# Reading an antibody interface with a bacterial antitoxin

The target is an antitoxin Xre/MbcA/ParS-like toxin-binding domain-containing protein from Pseudomonadota, possibly a single domain of it. Its site is mostly helical, with a short connecting loop, and mixes charged and hydrophobic side chains.

Target: MTKKSELELRIDELQILAIETFGTKTMADAWLHKENFALGATPISMAESESSLEEVKKVLSAISYGGVV

Starting antibody Fv: VH: EVQLVQSGAEVKKPGASVKVSCKASGYTDEVHWDHWVRQAPGQGLEWIGGISARRGITKYRQKFQGRVTMTADTSTSTVYMELSSLRSEDTAVYYCARAIIYDEDNYIRSGLDVWGQGTLVTVSS VL: DVQVTQSPSSLSASVGDRVTITCRSSQSLLGLLGTNSLSWYLHKPGKAPQLLIYEASNRASGVPDRFSGSGSGTDFTLTISSLQPEDFATYYCMQDFDLPWTFGQGTKVEIK

The predicted pose of the binder on its target:
Amino acid sequence: MTKKSELELRIDELQILAIETFGTKTMADAWLHKENFALGATPISMAESESSLEEVKKVLSAISYGGVV
Amino acid sequence: EVQLVQSGAEVKKPGASVKVSCKASGYTDEVHWDHWVRQAPGQGLEWIGGISARRGITKYRQKFQGRVTMTADTSTSTVYMELSSLRSEDTAVYYCARAIIYDEDNYIRSGLDVWGQGTLVTVSS
Amino acid sequence: DVQVTQSPSSLSASVGDRVTITCRSSQSLLGLLGTNSLSWYLHKPGKAPQLLIYEASNRASGVPDRFSGSGSGTDFTLTISSLQPEDFATYYCMQDFDLPWTFGQGTKVEIK
Repeated sequence: MTKKSELELRIDELQILAIETFGTKTMADAWLHKENFALGATPISMAESESSLEEVKKVLSAISYGGVV
Repeated sequence: EVQLVQSGAEVKKPGASVKVSCKASGYTDEVHWDHWVRQAPGQGLEWIGGISARRGITKYRQKFQGRVTMTADTSTSTVYMELSSLRSEDTAVYYCARAIIYDEDNYIRSGLDVWGQGTLVTVSS
Repeated sequence: DVQVTQSPSSLSASVGDRVTITCRSSQSLLGLLGTNSLSWYLHKPGKAPQLLIYEASNRASGVPDRFSGSGSGTDFTLTISSLQPEDFATYYCMQDFDLPWTFGQGTKVEIK
């Protein structure tokens, strides 16, 4: 019954979407913590705000529809 | 609590196709992948692939690529696995299994939490 | 592909015995965030497999305390502290570190 902060909720949302996209927690975590060319930052660091989170979600959506290997 | 119920046993000839269903009951708002795993007689467990119905994404083990198709019908909470060009070595019990990514306890986890009862597919000449 | 190998392939034991099964991976299963992508399953003929342990050491819901998992990296262990009659089964480890997911060959635990 632990209440999560807004940052923790955004991190969870991003992790969930990444796991859905890549199919494994390991591949998702690797992608989230690696500097990303399209974003100019690590995807996980962009959970700091709603606007930067939305940028990452757009990249994940592009990957789902036939994006980056 | 989620339960997975699979369609009944099938007997097929080489070259035919089989389509196995896996229906979820007690469905919740959890985020998940559904996977298919088989066991041939006297053999261990073999992962075939998986589907995220929510995202419309499939992942297949390379050896099944081109012979397997996984689909979902979200209106009935059912996923399907179709295996074509059947051979005798495809004789196995086929299981669906659910990997729950996120649930009501707000935990991200791994593992195949819930399994269907299995469907025996026999391919004989 | 990541391969996982179990030892032993089979064993005979009595009710009350302590049973140890090992699983060795061809590469580390330790992720960047410190979790090991290794799970353990129990399988009886005619039944569905059952998740026992996830992320190397976490007991799944409803799994008795006598089951425990340990290890990190490439070497993992499932321990049954006091074998019960219902524990005679085949046990599998599985890695979900990388696709394709792979299972160990299984360890059959038989009554002595």

Numbering is sequential along each chain. All structures and outcomes here come from computation, not experiment. Each variant is built on, and compared with, the best design so far, called the baseline.

## The target's helices and connecting loop

Problem: What happens on changing heavy-chain isoleucine 101 to lysine, light-chain glutamate 55 to glutamine and light-chain phenylalanine 97 to asparagine?

Solution: The variant ranks far worse and is dropped. In the baseline, heavy-chain Ile101 rests against target Ile19, while light-chain Phe97 covers target Thr26 and light-chain Glu55 grazes target Lys25. The variant cannot be placed reliably. Losing two hydrophobic contacts is a plausible cause, but no single change can be blamed.

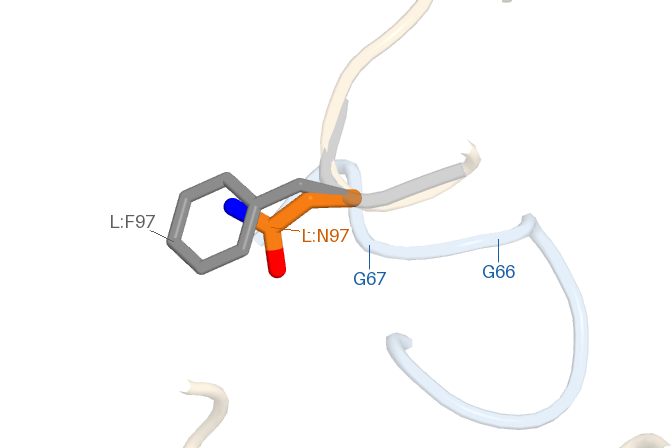
Light-chain phenylalanine 97 (gray) to asparagine (orange), with target Gly66 and Gly67 (blue) and the old binder laid onto the new pose. The close-ups each come from a single predicted structure, whose polar contacts are dashed; the text goes by what most predictions agree on, which may be fewer bonds.

Problem: How does heavy-chain isoleucine 108 to lysine fare?

Solution: Predicted binding is about the same, so the baseline stays. Isoleucine lies against target Lys25, whereas lysine forms a salt bridge with target Asp12 and a hydrogen bond to target Gln15. Heavy-chain Asn106 loses its backbone bond to target Lys4, which may offset these gains.

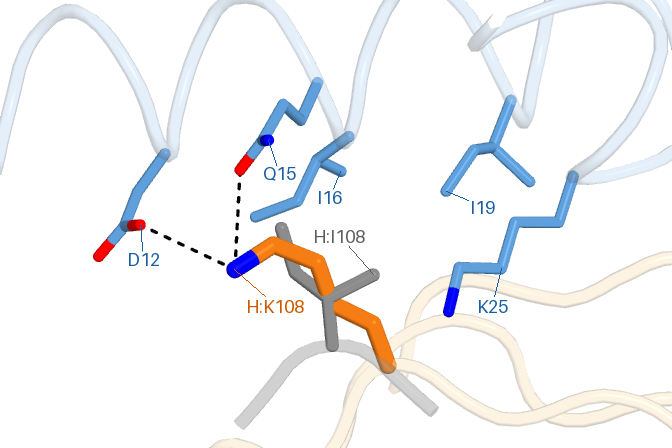
Heavy-chain isoleucine 108 to lysine, with target Asp12, Gln15 and Lys25.

Problem: What about heavy-chain arginine 54 to histidine?

Solution: This is expected to reduce affinity sharply, so arginine stays. It forms a salt bridge with target Glu20, and the variant has no dependable binding geometry. Histidine, shorter and mostly neutral, probably cannot replace that charge pairing.

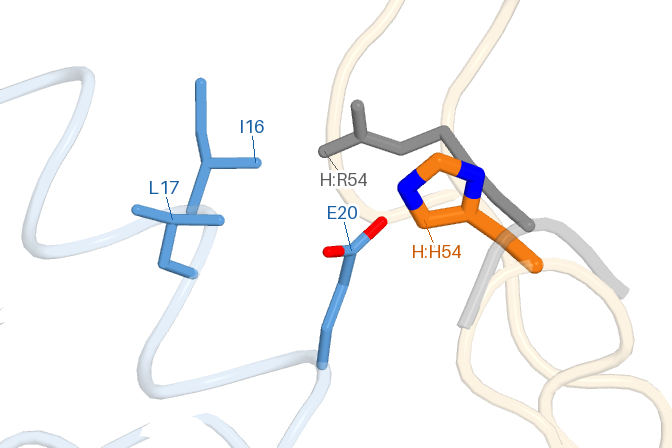
Heavy-chain arginine 54 to histidine, with target Ile16, Leu17 and Glu20.

Problem: What follows from heavy-chain tryptophan 33 to lysine?

Solution: The variant is far less likely to bind, by the model, and is discarded. Tryptophan lies across target Glu20 and Gly23. With lysine, the complex becomes uncertain, suggesting that this position needs nonpolar surface despite the nearby acid.

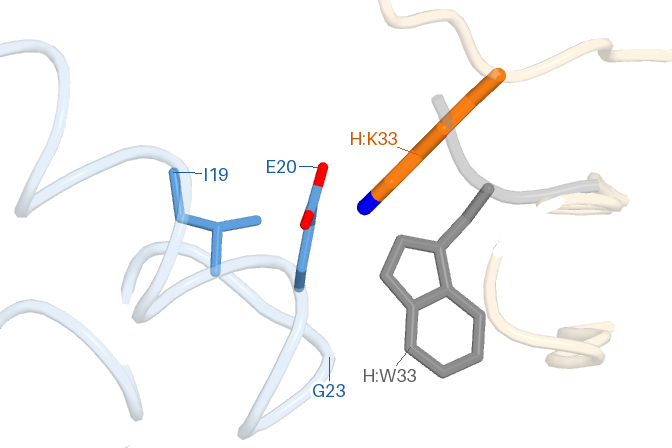
Heavy-chain tryptophan 33 to lysine, with target Ile19, Glu20 and Gly23.

## The light-chain side of the interface

Problem: How do light-chain threonine 35 to valine, phenylalanine 97 to valine and leucine 99 to lysine fare together?

Solution: They are predicted to impair binding severely and are dropped. The original side chains, respectively, brush target Lys25, cover target Thr26 and rest on target Thr24. No reliable arrangement emerges afterward. Lost packing or the added charge could be responsible.

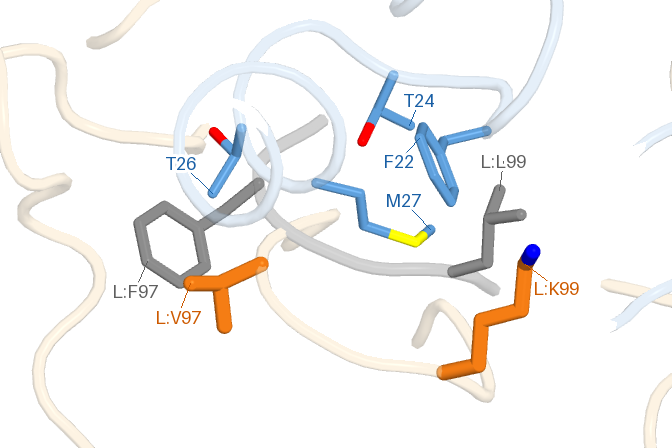
Light-chain phenylalanine 97 to valine and leucine 99 to lysine, with target Thr24 and Thr26.

Problem: What about light-chain leucine 33 to tyrosine, phenylalanine 97 to leucine and leucine 99 to threonine?

Solution: This variant ranks worse, and the baseline holds. The tyrosine hydrogen-bonds to target His33 but gives up leucine's contact with target Asp29. Light-chain Leu97 still meets target Thr26, while light-chain Thr99 loses hold of target Thr24. Heavy-chain contacts also shift, so the cause is not isolated.

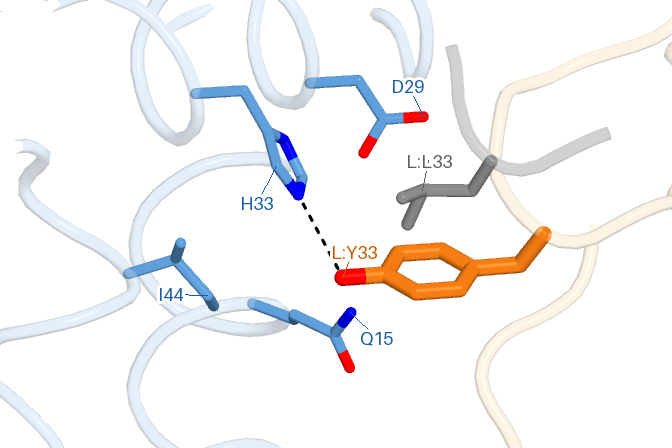
Light-chain leucine 33 to tyrosine, with target Asp29 and His33.

Problem: What does light-chain serine 37 to alanine do?

Solution: It is expected to enhance affinity greatly, and the variant becomes the baseline. Serine hydrogen-bonds to target Thr26, which alanine only grazes, so the contacts do not explain the gain. One possibility is that the bond does not repay the cost of stripping water from serine's hydroxyl.

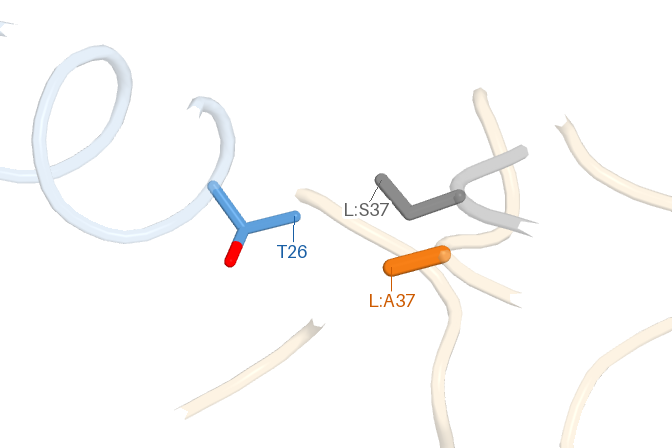
Light-chain serine 37 to alanine, with target Thr26.

## The CDR3 loops and CDR-L1

Problem: How does heavy-chain isoleucine 101 to tryptophan compare?

Solution: It ranks far worse, so isoleucine stays. Both side chains contact target Ile19, but heavy-chain Arg55 loses its hydrogen bonds to target Tyr65, and heavy-chain Lys59 its bond to the backbone of target Thr21. Although other contacts form, the bulky ring may shift the fit unfavorably.

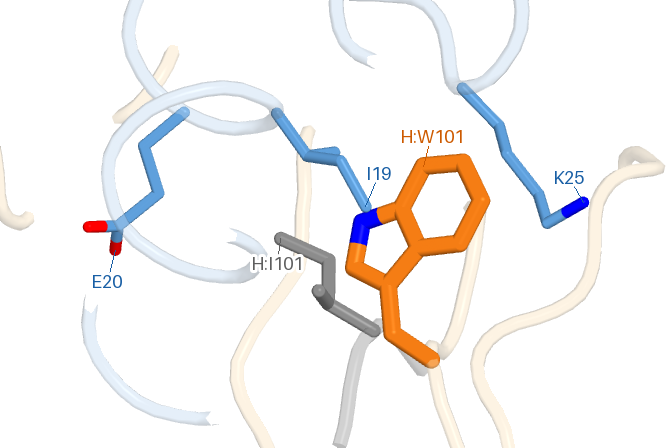
Heavy-chain isoleucine 101 to tryptophan, with target Ile19, Glu20 and Lys25.

Problem: What is the effect of light-chain aspartate 96 to histidine?

Solution: The change is expected to hurt badly and is dropped. Either residue only skims target Thr24 and Thr26, while heavy-chain Arg55 trades a hydrogen bond to target Tyr65 for one to target Thr21. These contacts explain little. Aspartate may support the loop's shape or local charge balance.

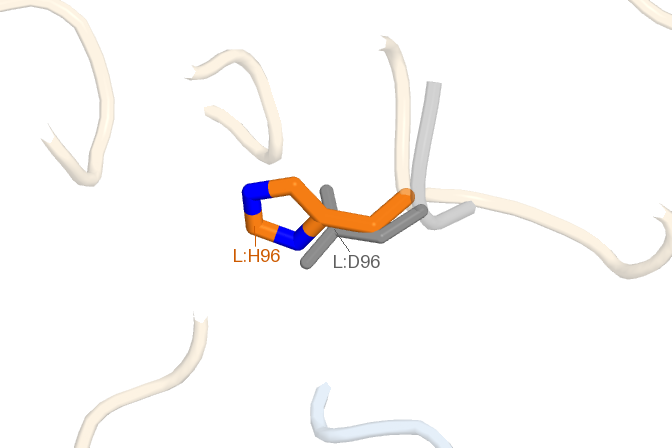
Light-chain aspartate 96 to histidine, with no target residue near enough to draw.

Problem: And light-chain leucine 33 to phenylalanine?

Solution: This is predicted to impair binding, so leucine remains. Both lie against target Asp29 and His33, leaving no obvious explanation. Together with the earlier tyrosine variant, the result suggests that an aromatic ring fits less well here.

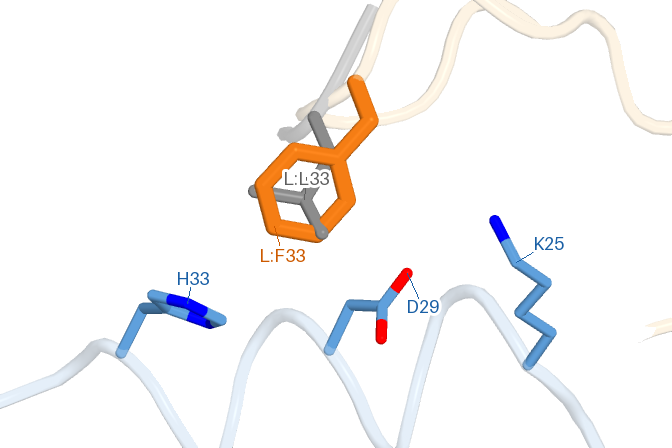
Light-chain leucine 33 to phenylalanine, with target Lys25, Asp29 and His33.

Problem: What comes of heavy-chain tyrosine 102 to leucine?

Solution: The variant ranks far worse and is set aside. Leucine keeps the contact with target Ile16 but loses tyrosine's packing and hydrogen bond with target Asp12. Other bonds rearrange, and heavy-chain Arg55 loses those to target Tyr65, so the penalty may not be purely local.

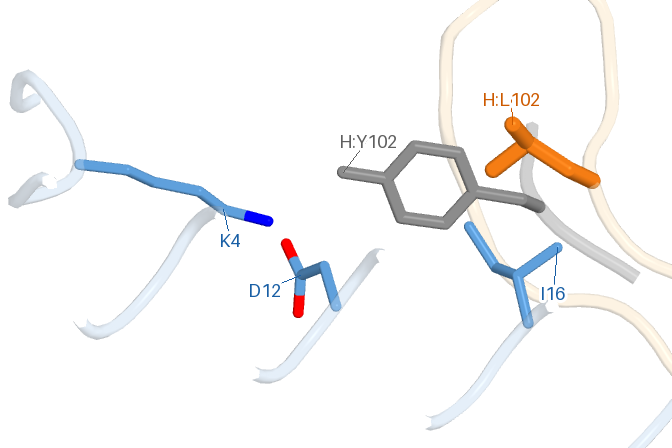
Heavy-chain tyrosine 102 to leucine, with target Lys4, Asp12 and Ile16.

Problem: How does light-chain leucine 32 to valine fare?

Solution: It is predicted to improve binding and joins the baseline. Leucine leans on target His33, whereas valine sits against target Asp29 and Ala30. Light-chain Phe97 and Asp98 also gain contact with target Met27. The shorter side chain may let the light chain settle closer to this helix.

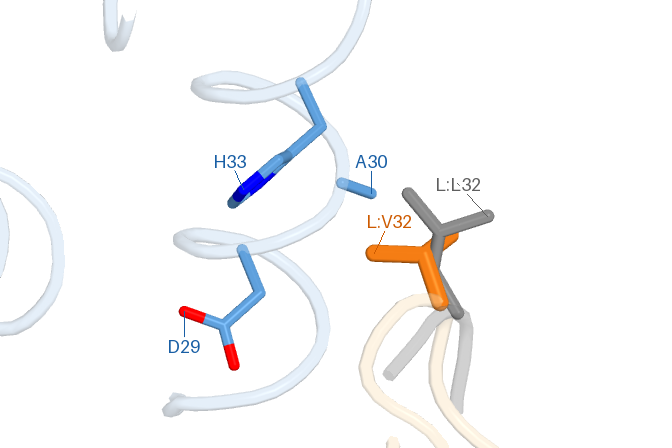
Light-chain leucine 32 to valine, with target Asp29, Ala30 and His33.

Problem: What results from combining heavy-chain alanine 99 to histidine, heavy-chain asparagine 106 to glycine and light-chain tryptophan 101 to leucine?

Solution: The combination is expected to help, and all three changes are carried forward. Histidine brushes target Ile19, where alanine has no lasting contact. Glycine keeps the backbone hydrogen bond to target Lys4, which needs no binder side chain. Leucine only grazes target Thr24, against which tryptophan rests. Heavy-chain Ile108 gains contact with target Asp12, but no single change can take the credit.

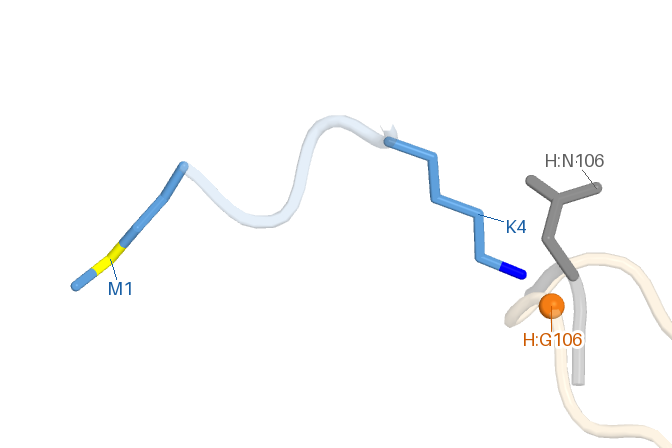
Heavy-chain asparagine 106 to glycine, with target Met1 and Lys4.

## Heavy-chain contacts from target Asp12 to Gly23

Problem: What about heavy-chain tryptophan 33 to isoleucine, heavy-chain tyrosine 102 to serine and light-chain aspartate 98 to threonine?

Solution: The variant ranks about the same, so the baseline stays. Isoleucine contacts target Ile19 and Glu20 but lacks tryptophan's hydrogen bond to the former's backbone. Serine loses tyrosine's bonds to target Lys4 and Asp12 and hardly reaches target Ile16. Threonine preserves contact with target Met27. A new bond from heavy-chain Ser52 to target Glu20 may compensate for the losses.

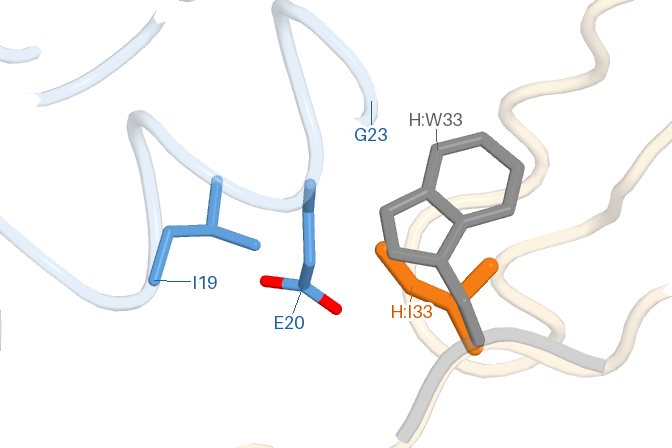
Heavy-chain tryptophan 33 to isoleucine, with target Ile19, Glu20 and Gly23.

Problem: What does heavy-chain tyrosine 102 to threonine do alone?

Solution: Expected affinity is essentially unchanged, and tyrosine stays. Threonine holds target Ile16 without the bonds to target Lys4 and Asp12, so these appear dispensable here. Small polar residues may suit this spot better than leucine, although that change belongs to an earlier baseline.

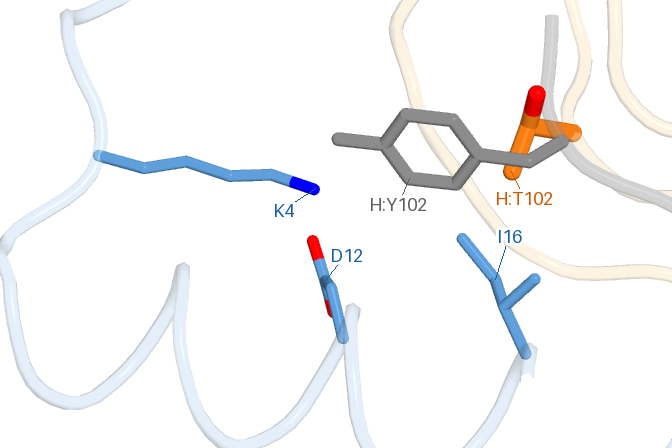
Heavy-chain tyrosine 102 to threonine, with target Lys4, Asp12 and Ile16.

Problem: How does heavy-chain tryptophan 33 to leucine compare?

Solution: It ranks about level and is not adopted. Leucine still covers target Glu20 and Gly23 but loses the bond to the backbone of target Ile19, while heavy-chain Ser52 again bonds to target Glu20. Given the isoleucine and lysine variants, hydrophobic character seems to matter more than the ring.

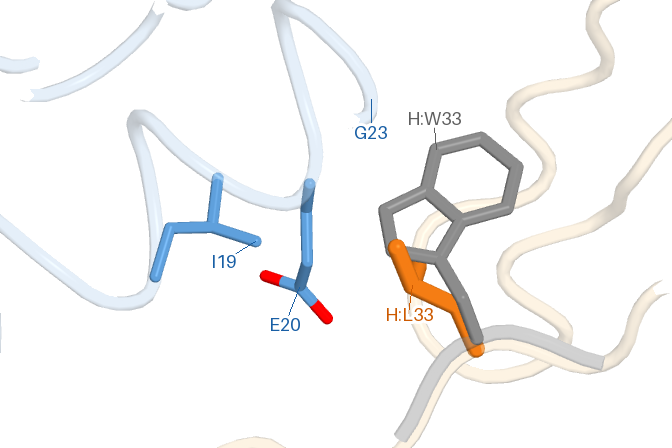
Heavy-chain tryptophan 33 to leucine, with target Ile19, Glu20 and Gly23.

## The whole interface

The best design carries heavy-chain His99 and Gly106 with light-chain Val32, Ala37 and Leu101. It ranks far better than the start, and its interface is predicted with confidence.

Final design: VH: EVQLVQSGAEVKKPGASVKVSCKASGYTDEVHWDHWVRQAPGQGLEWIGGISARRGITKYRQKFQGRVTMTADTSTSTVYMELSSLRSEDTAVYYCARHIIYDEDGYIRSGLDVWGQGTLVTVSS VL: DVQVTQSPSSLSASVGDRVTITCRSSQSLLGVLGTNALSWYLHKPGKAPQLLIYEASNRASGVPDRFSGSGSGTDFTLTISSLQPEDFATYYCMQDFDLPLTFGQGTKVEIK

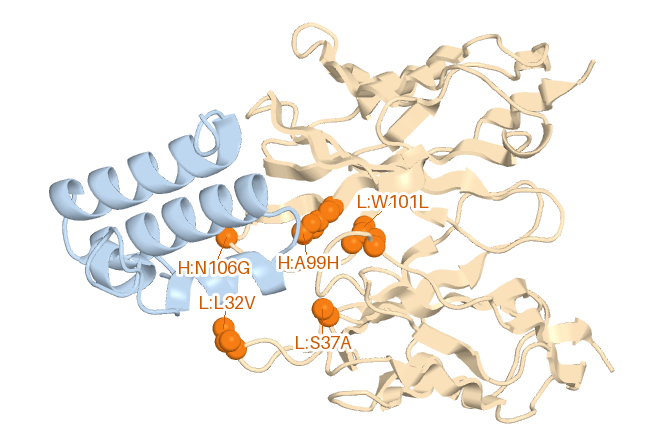
The final complex, with the target pale blue, the binder pale orange and side chains that differ from the start as orange spheres.

On the heavy chain, the predictions favor positive charge facing target Glu20, supplied by Arg54 and the untested Arg55. They also favor a hydrophobic residue at heavy-chain position 33 and isoleucine at 101, against target Ile16 and Ile19. Heavy-chain position 102 accepts tyrosine or threonine, and 108 accepts isoleucine or lysine.

On the light chain, they favor aliphatic Val32 and Leu33 against the target helix bearing Asp29 and His33, along with alanine at 37 and aspartate at 96. Light-chain Phe97 and Leu99 cover target Thr24, Thr26 and Met27 and seem worth keeping, though they are changed only in combinations.

The predictions disfavor lysine at 33, histidine at 54, tryptophan at 101 and leucine at 102 on the heavy chain, as well as aromatic rings at 33 and histidine at 96 on the light chain.